Side-chain edits in a minibinder against a GIY-YIG domain-containing protein

The target was a GIY-YIG domain-containing protein from Bacteria candidate phyla.

Target sequence: MWYVYILLCRGNSYYIGITNDLERRFKDHQEGKGGAYTKSHKPIRLVYSEPHPDRSSALKREIQLKKLSRIKKEKLVAEIKITL

Starting binder sequence: SKELEELIKILRKILTANGVLYFNTFVEYEKDPSEETRKAKMINKKMFKKLEKLLKEKYKAAQ

Predicted structure:
Amino acid sequence: MWYVYILLCRGNSYYIGITNDLERRFKDHQEGKGGAYTKSHKPIRLVYSEPHPDRSSALKREIQLKKLSRIKKEKLVAEIKITL
Amino acid sequence: SKELEELIKILRKILTANGVLYFNTFVEYEKDPSEETRKAKMINKKMFKKLEKLLKEKYKAAQ
């Protein structure tokens, strides 16, 4: 199972990525192995995740999410809370 | 197969919400290892893994 996720990082920024293991990927970000962005913008917590059956589906969705404005990303994050 | 597709949509929504909860309880445990945070992490991880397994099975059935 693959996941498209959004991290809230220090400085109130969003980081978007994909993984097949959310716990390992967060530990990678914490240890500075998640890439240059999260090395300089420490992740605080996960604010969004969505499941995908394969990596290709997750990659296509990642591209879509990266194109969204901050306001639209915030709307997506807020919709999780309403589902509860 | 309409019924299967609708079930997959529902499971995806549930797993989306549960994934955030599970992951953040994992983060809270690493920040503050206590009995309370350990229990929260374990409960949410168990629920997430069950939902993940179920959704995987439904994706296979839809192939």

All structures and binding outcomes described here were computed, and none was measured.

1. Y59R: predicted binding deteriorated versus the incumbent, at this point the starting design. Y59, in the binder's second helix, had rested against target M1 and P53, whereas arginine only grazed target M1, P51, H52 and P53. The backbone of binder T16 gained a hydrogen bond to target S49, but in this background that apparently did not repay the lost ring packing. Y59 stayed.

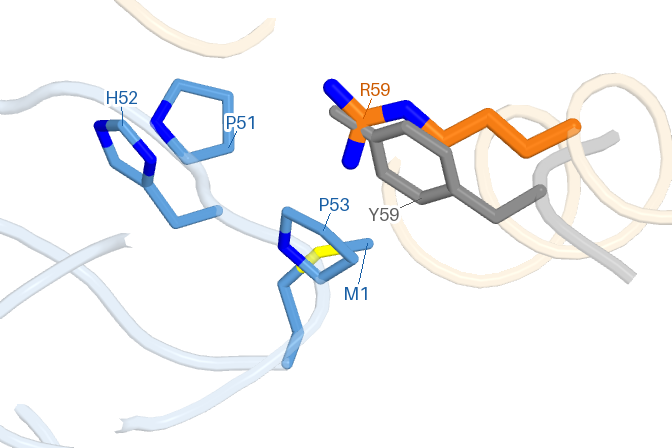
Y59R near target M1, P51, H52 and P53, with the old side chain in gray, the new one in orange and target residues in blue. Each close-up shows one of several predicted models, with close polar atoms joined by dashes; a bond that most other predictions lack is treated as absent in the text.

2. Basically, K41Y pushed predicted binding upward. The lysine, in helix 2, had made no lasting contact with the target. Tyrosine lay against target E23 and hydrogen-bonded to it. A rigid ring tipped with a hydroxyl can both cover a glutamate's carbon stem and donate to its carboxylate, which plausibly explained the gain. This mutant became the incumbent.

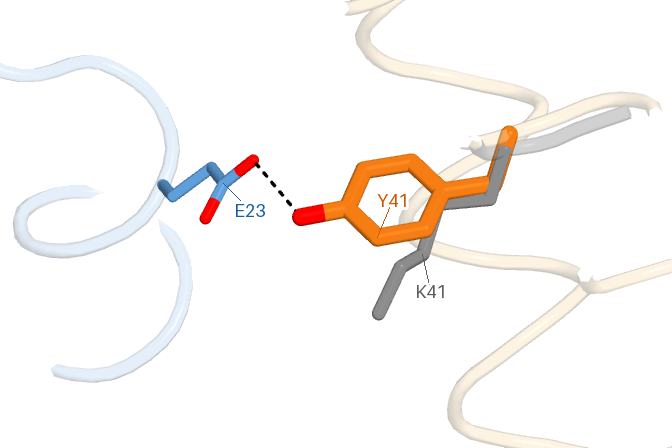
K41Y beside target E23.

3. What V27Y did to modelled binding was leave it about as it was. Valine, in helix 1, had leaned on target F26, and tyrosine did the same. The much larger side chain found no further steady partner, so its ring and hydroxyl seemed to add little. V27 was retained.

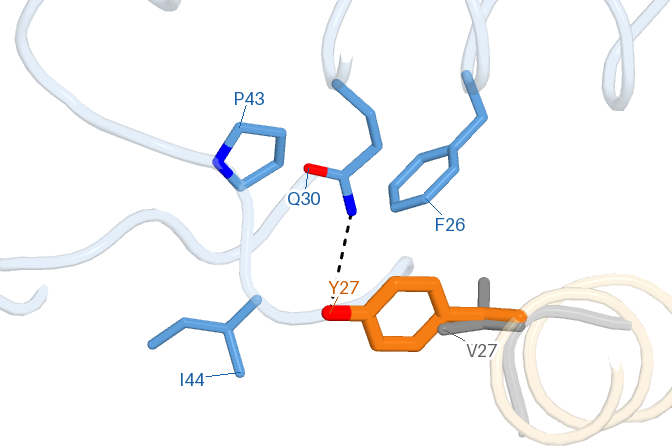
V27Y with target F26, Q30, P43 and I44.

4. Relative to the incumbent, K56E gave a roughly equivalent predicted binder. In helix 2, glutamate kept the lysine's packing against target M1 and added a hydrogen bond to that residue's backbone. The bond may have been worth little because water competes for such groups at a chain end. The edit was not carried forward.

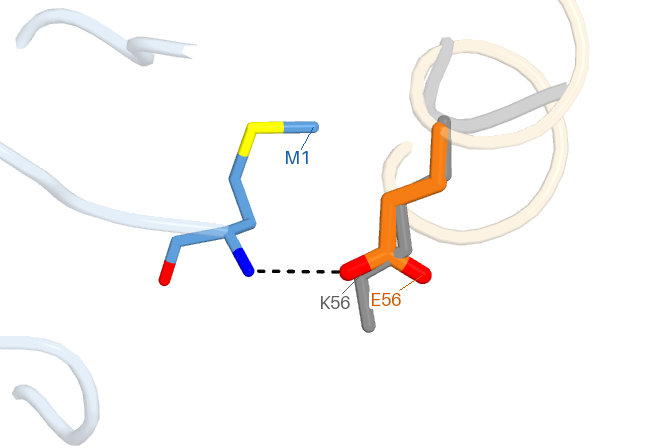
K56E next to target M1.

5. K45N: computed binding held steady versus the incumbent. The helix 2 lysine had formed a salt bridge with target E23, which the shorter, neutral asparagine scarcely reached. Binder F23 picked up contact with that glutamate, while binder V20 lost contact with target I80. The salt bridge looked dispensable, perhaps because binder Y22 and Y41 already gave the glutamate polar partners. K45 stayed.

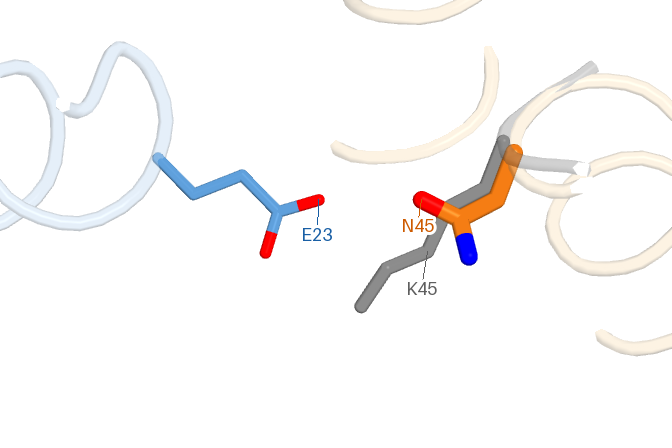
K45N alongside target E23.

6. Basically, A61L moved predicted binding neither up nor down. Neither alanine nor leucine engaged the target from this position near the end of helix 2, so the extra hydrophobic surface presumably had nothing across the interface to cover. The incumbent stood.

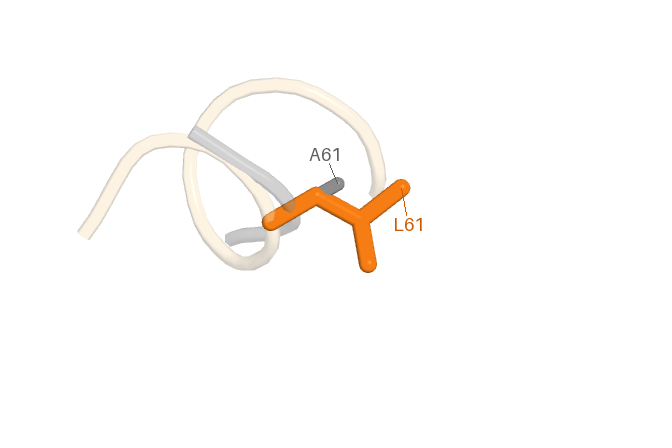
A61L, with no target residue near enough to be drawn.

7. V20Y left expected binding much as it was. The helix 1 valine had sat against target Y48 and I80, and tyrosine instead spread over target V47, I80, K81 and L84. Binder F23 gained contact with target E23, but binder N24 lost its hydrogen bond to the backbone of target L46. The wider packing and the losses may have cancelled out. V20 was kept.

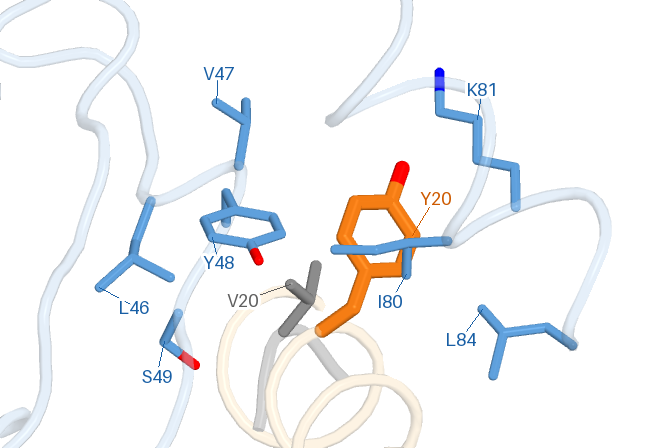
V20Y among target L46, V47, Y48, S49, I80, K81 and L84.

8. Compared with the incumbent, V27L was predicted to bind about equally well. Leucine preserved the valine's contact with target F26 and extended to target R45. Elsewhere, binder F23 met target E23 and binder V20 parted from target I80. The longer side chain seemed to redistribute packing without a net benefit, and the edit was set aside.

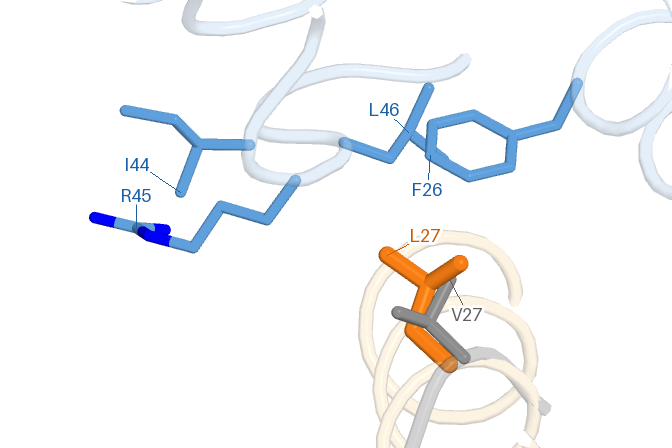
V27L with target F26, I44, R45 and L46.

9. V27I: modelled binding stayed level with the incumbent. Isoleucine, which keeps valine's branching next to the backbone and adds a carbon, touched target R45 as well as F26. Binder F23 again met target E23. Together with the tyrosine and leucine mutants, this suggested that extra bulk at binder position 27 bought little. Valine remained.

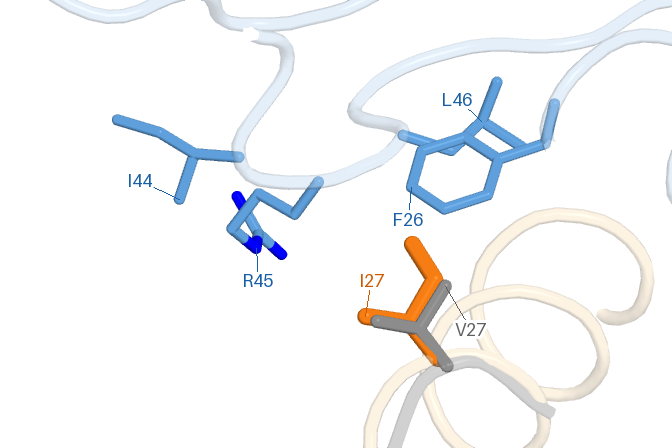
V27I near target F26, I44, R45 and L46.

10. Basically, K31I took predicted binding nowhere. The lysine, in helix 1, had no persistent partner on the target, and isoleucine acquired none. Trading a charge for a hydrophobic group probably mattered little because the position lay outside the contact surface. The edit was dropped.

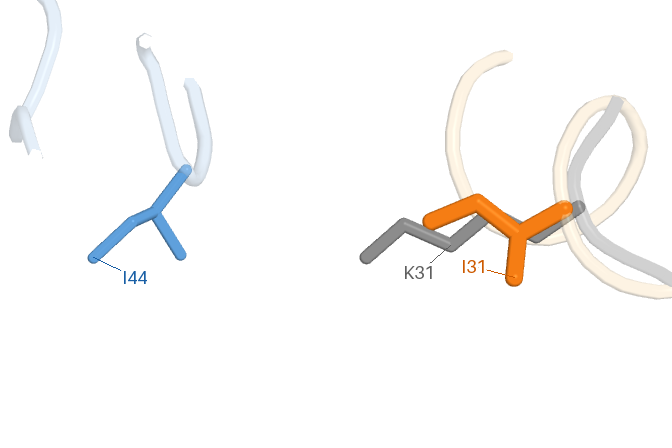
K31I and target I44.

11. What K13D did to computed binding was leave it essentially unchanged. The helix 1 lysine had only brushed target T83, and the shorter aspartate made no stable contact at all. There was apparently too little interaction here for even a charge reversal to register. K13 stayed.

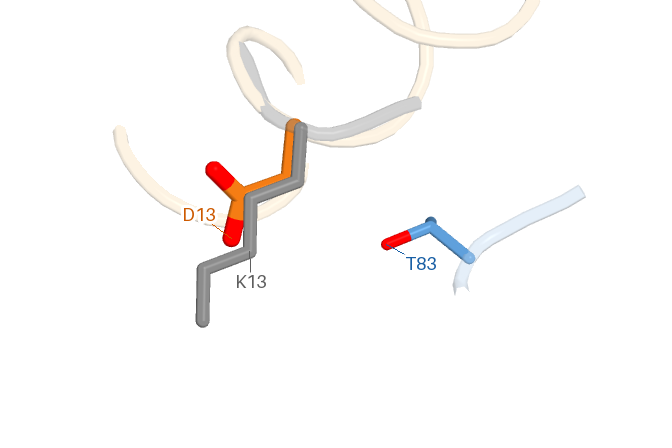
K13D and target T83.

12. Relative to the incumbent, L15V made a binder of similar predicted strength. Valine maintained the leucine's contact from helix 1 to target P51, and neighbouring binder T16 settled against target S49. The smaller hydrophobic side chain seemed sufficient to cover the proline ring, but it offered no advantage and was not adopted.

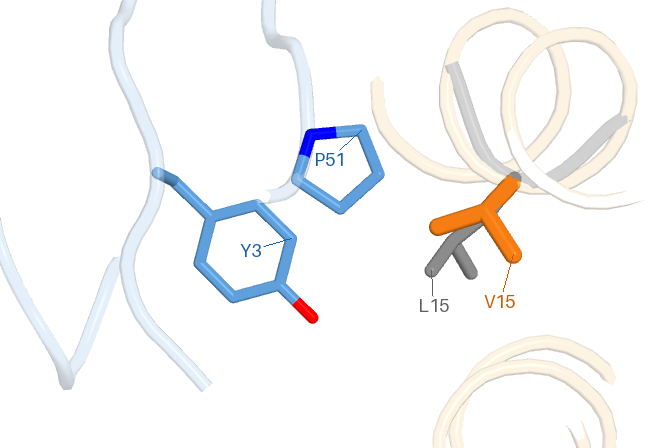
L15V with target Y3 and P51.

13. F23I: predicted binding improved greatly over the incumbent. The helix 1 phenylalanine had occupied a hydrophobic patch formed by target L22 and F26, from a helix, and L46, from a strand. Isoleucine kept those partners and also pressed against target E23. Elsewhere, the backbone of binder T16 hydrogen-bonded to target S49, binder E30 hydrogen-bonded to target Q30, and binder F48 reached target L22. Phenylalanine had touched target E23 in earlier mutants without benefit, so that contact alone was an unlikely cause. More probably, the compact branched side chain fitted the patch better and let both binder helices settle onto the target. The new incumbent carried F23I/K41Y.

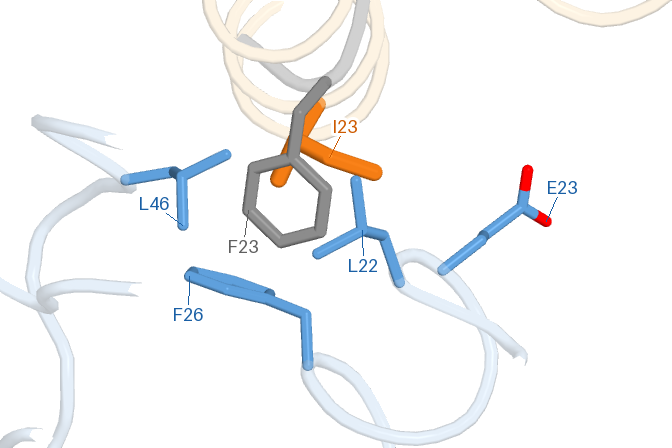
F23I among target L22, E23, F26 and L46.

14. Basically, V27S did not shift modelled binding. Serine stayed against target F26, as valine had, and added a hydrogen bond to target Q30. Binder E30 gave up its own bond to that glutamine and formed a salt bridge with target K27. The polar partners were reshuffled in what looked like an even trade, and V27 was retained.

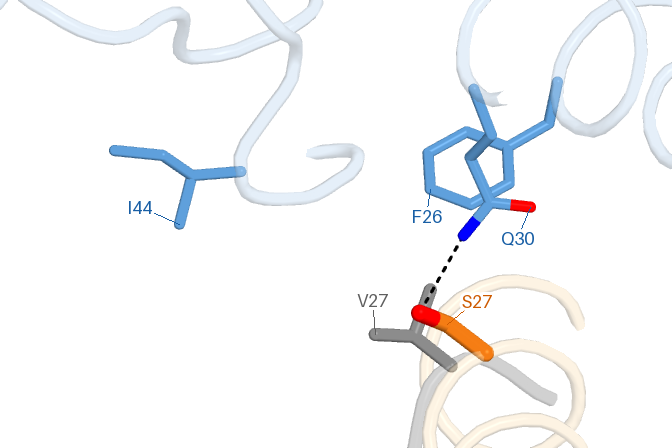
V27S with target F26, Q30 and I44.

15. K56M left predicted binding about where it was. Methionine lay against target M1 just as lysine had. Since positive, negative and neutral side chains had now fared alike at binder position 56, the contact probably depended on their shared carbon stem more than on charge. The incumbent was unchanged.

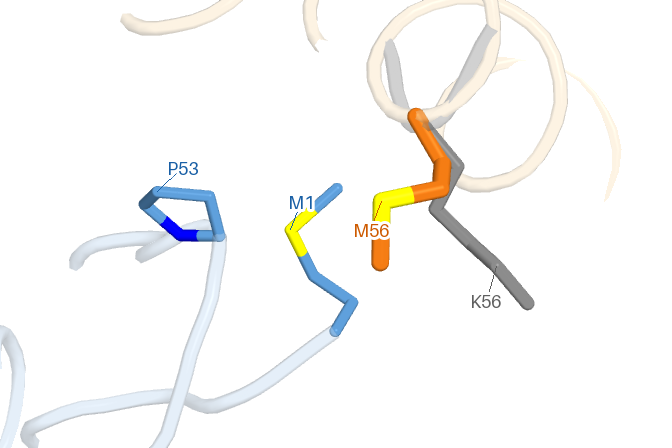
K56M near target M1 and P53.

16. Relative to the incumbent, T16G made a better predicted binder. The helix 1 threonine had contacted target S49 and I80, hydrogen-bonding to S49 through both its side chain and its backbone. Glycine kept only the backbone bond, yet binder L15 now reached target Y3 and binder V20 reached target L46. Glycine usually costs a helix some stability, so the likely explanation was that removing the side chain let helix 1 sit closer to the target strand, with the neighbours' packing outweighing that cost. The incumbent became T16G/F23I/K41Y.

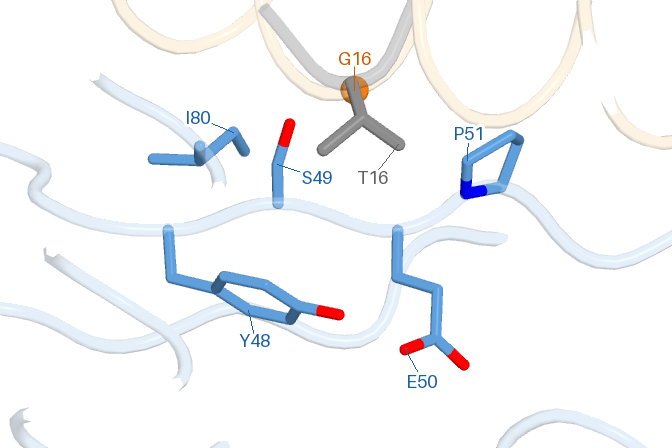
T16G facing target Y48, S49, E50, P51 and I80.

17. Y59R, repeated on this incumbent: computed binding held steady. Tyrosine had again covered target M1 and P53. Arginine lost the methionine but this time stayed packed against the proline, and binder V20 gained contact with target V47. Those differences might explain why an edit that had hurt the starting design was tolerated here. Y59 was kept.

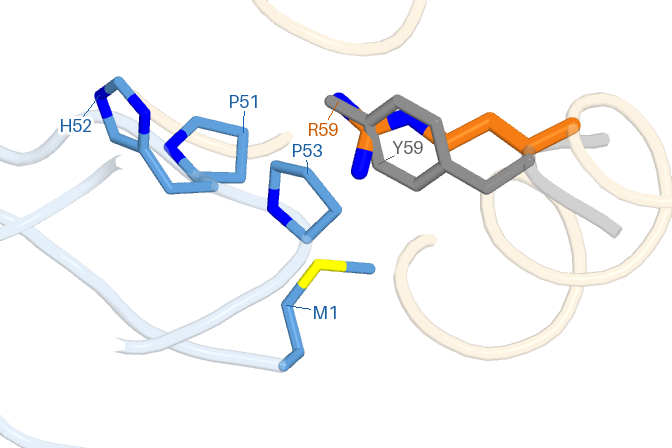
Y59R with target M1, P51, H52 and P53.

18. Basically, I23K pushed predicted binding sharply downward. Lysine retained the isoleucine's contacts with target E23, F26 and L46 and hydrogen-bonded to the backbone of E23, but it lost target L22. Binder F26 also left target K27, binder E30 lost its bond to target Q30, and the salt bridge from binder K45 to target E23 broke, although binder V20 gained target V47. A charge in this hydrophobic patch was probably costly to strip of water and unsettled the surrounding interface. I23 stayed.

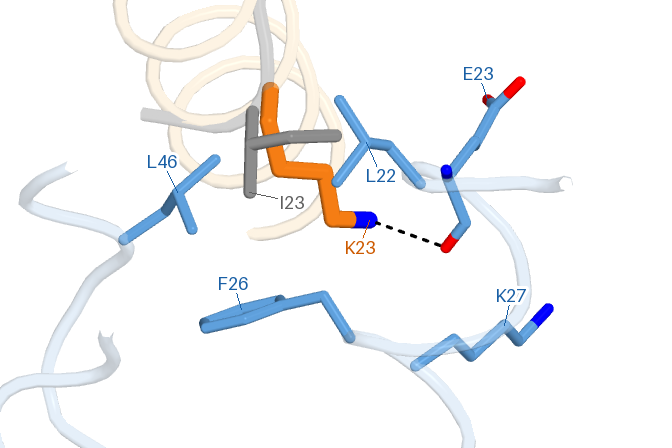
I23K among target L22, E23, F26, K27 and L46.

19. What G16Y did to modelled binding was weaken it severely. Tyrosine lay against target E50, P51 and I80, but the glycine's backbone hydrogen bond to target S49 disappeared. Binder L15 lost target Y3, and binder A17 lost target T83. With glycine ahead of threonine and far ahead of tyrosine, the simplest reading was that bulk here wedged the helix away from the target. G16 was retained.

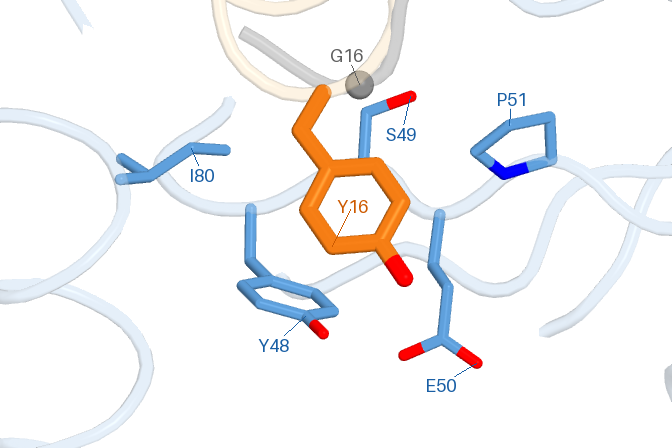
G16Y facing target Y48, S49, E50, P51 and I80.

The best design overall was T16G/F23I/K41Y. It was predicted to bind far better than the starting design, and its interface was modelled with confidence.

Final binder sequence: SKELEELIKILRKILGANGVLYINTFVEYEKDPSEETRKAYMINKKMFKKLEKLLKEKYKAAQ

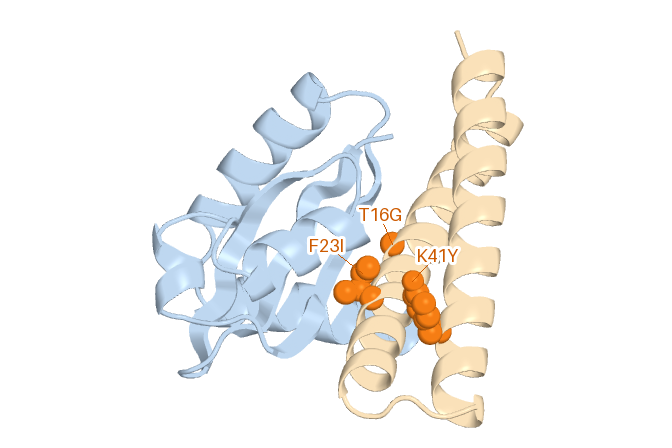
The whole final complex, with the target in pale blue, the binder in pale orange and the side chains that differ from the start as orange spheres.

The predictions favored a binder whose first helix lay close along the target strand running through L46 and S49. Binder positions 16 and 23 mattered most among those varied. Position 16 did best as glycine, with its backbone bonded to target S49 and its neighbours L15 and V20 packed against the target. Position 23 did best as isoleucine, a compact hydrophobic side chain against target L22, F26 and L46. From helix 2, the predictions preferred tyrosine to lysine at position 41, where it joined binder Y22 and K45 around target E23.

The final model also had binder R12 in a salt bridge with target E50, binder N24 bonded to the backbone of target L46, binder F48 against target Y3 and L22, and binder L55 against target M1 and P51. These binder positions were never edited, so their preferences remained untested. Tyrosine was the safer choice at binder position 59, although its advantage depended on the background. Binder positions 13, 15, 20, 27, 31, 45, 56 and 61 tolerated the edits tried without a predicted gain, even when new contacts appeared. What the predictions argued against most strongly was bulk at binder position 16, and either a phenylalanine ring or a charged lysine at binder position 23.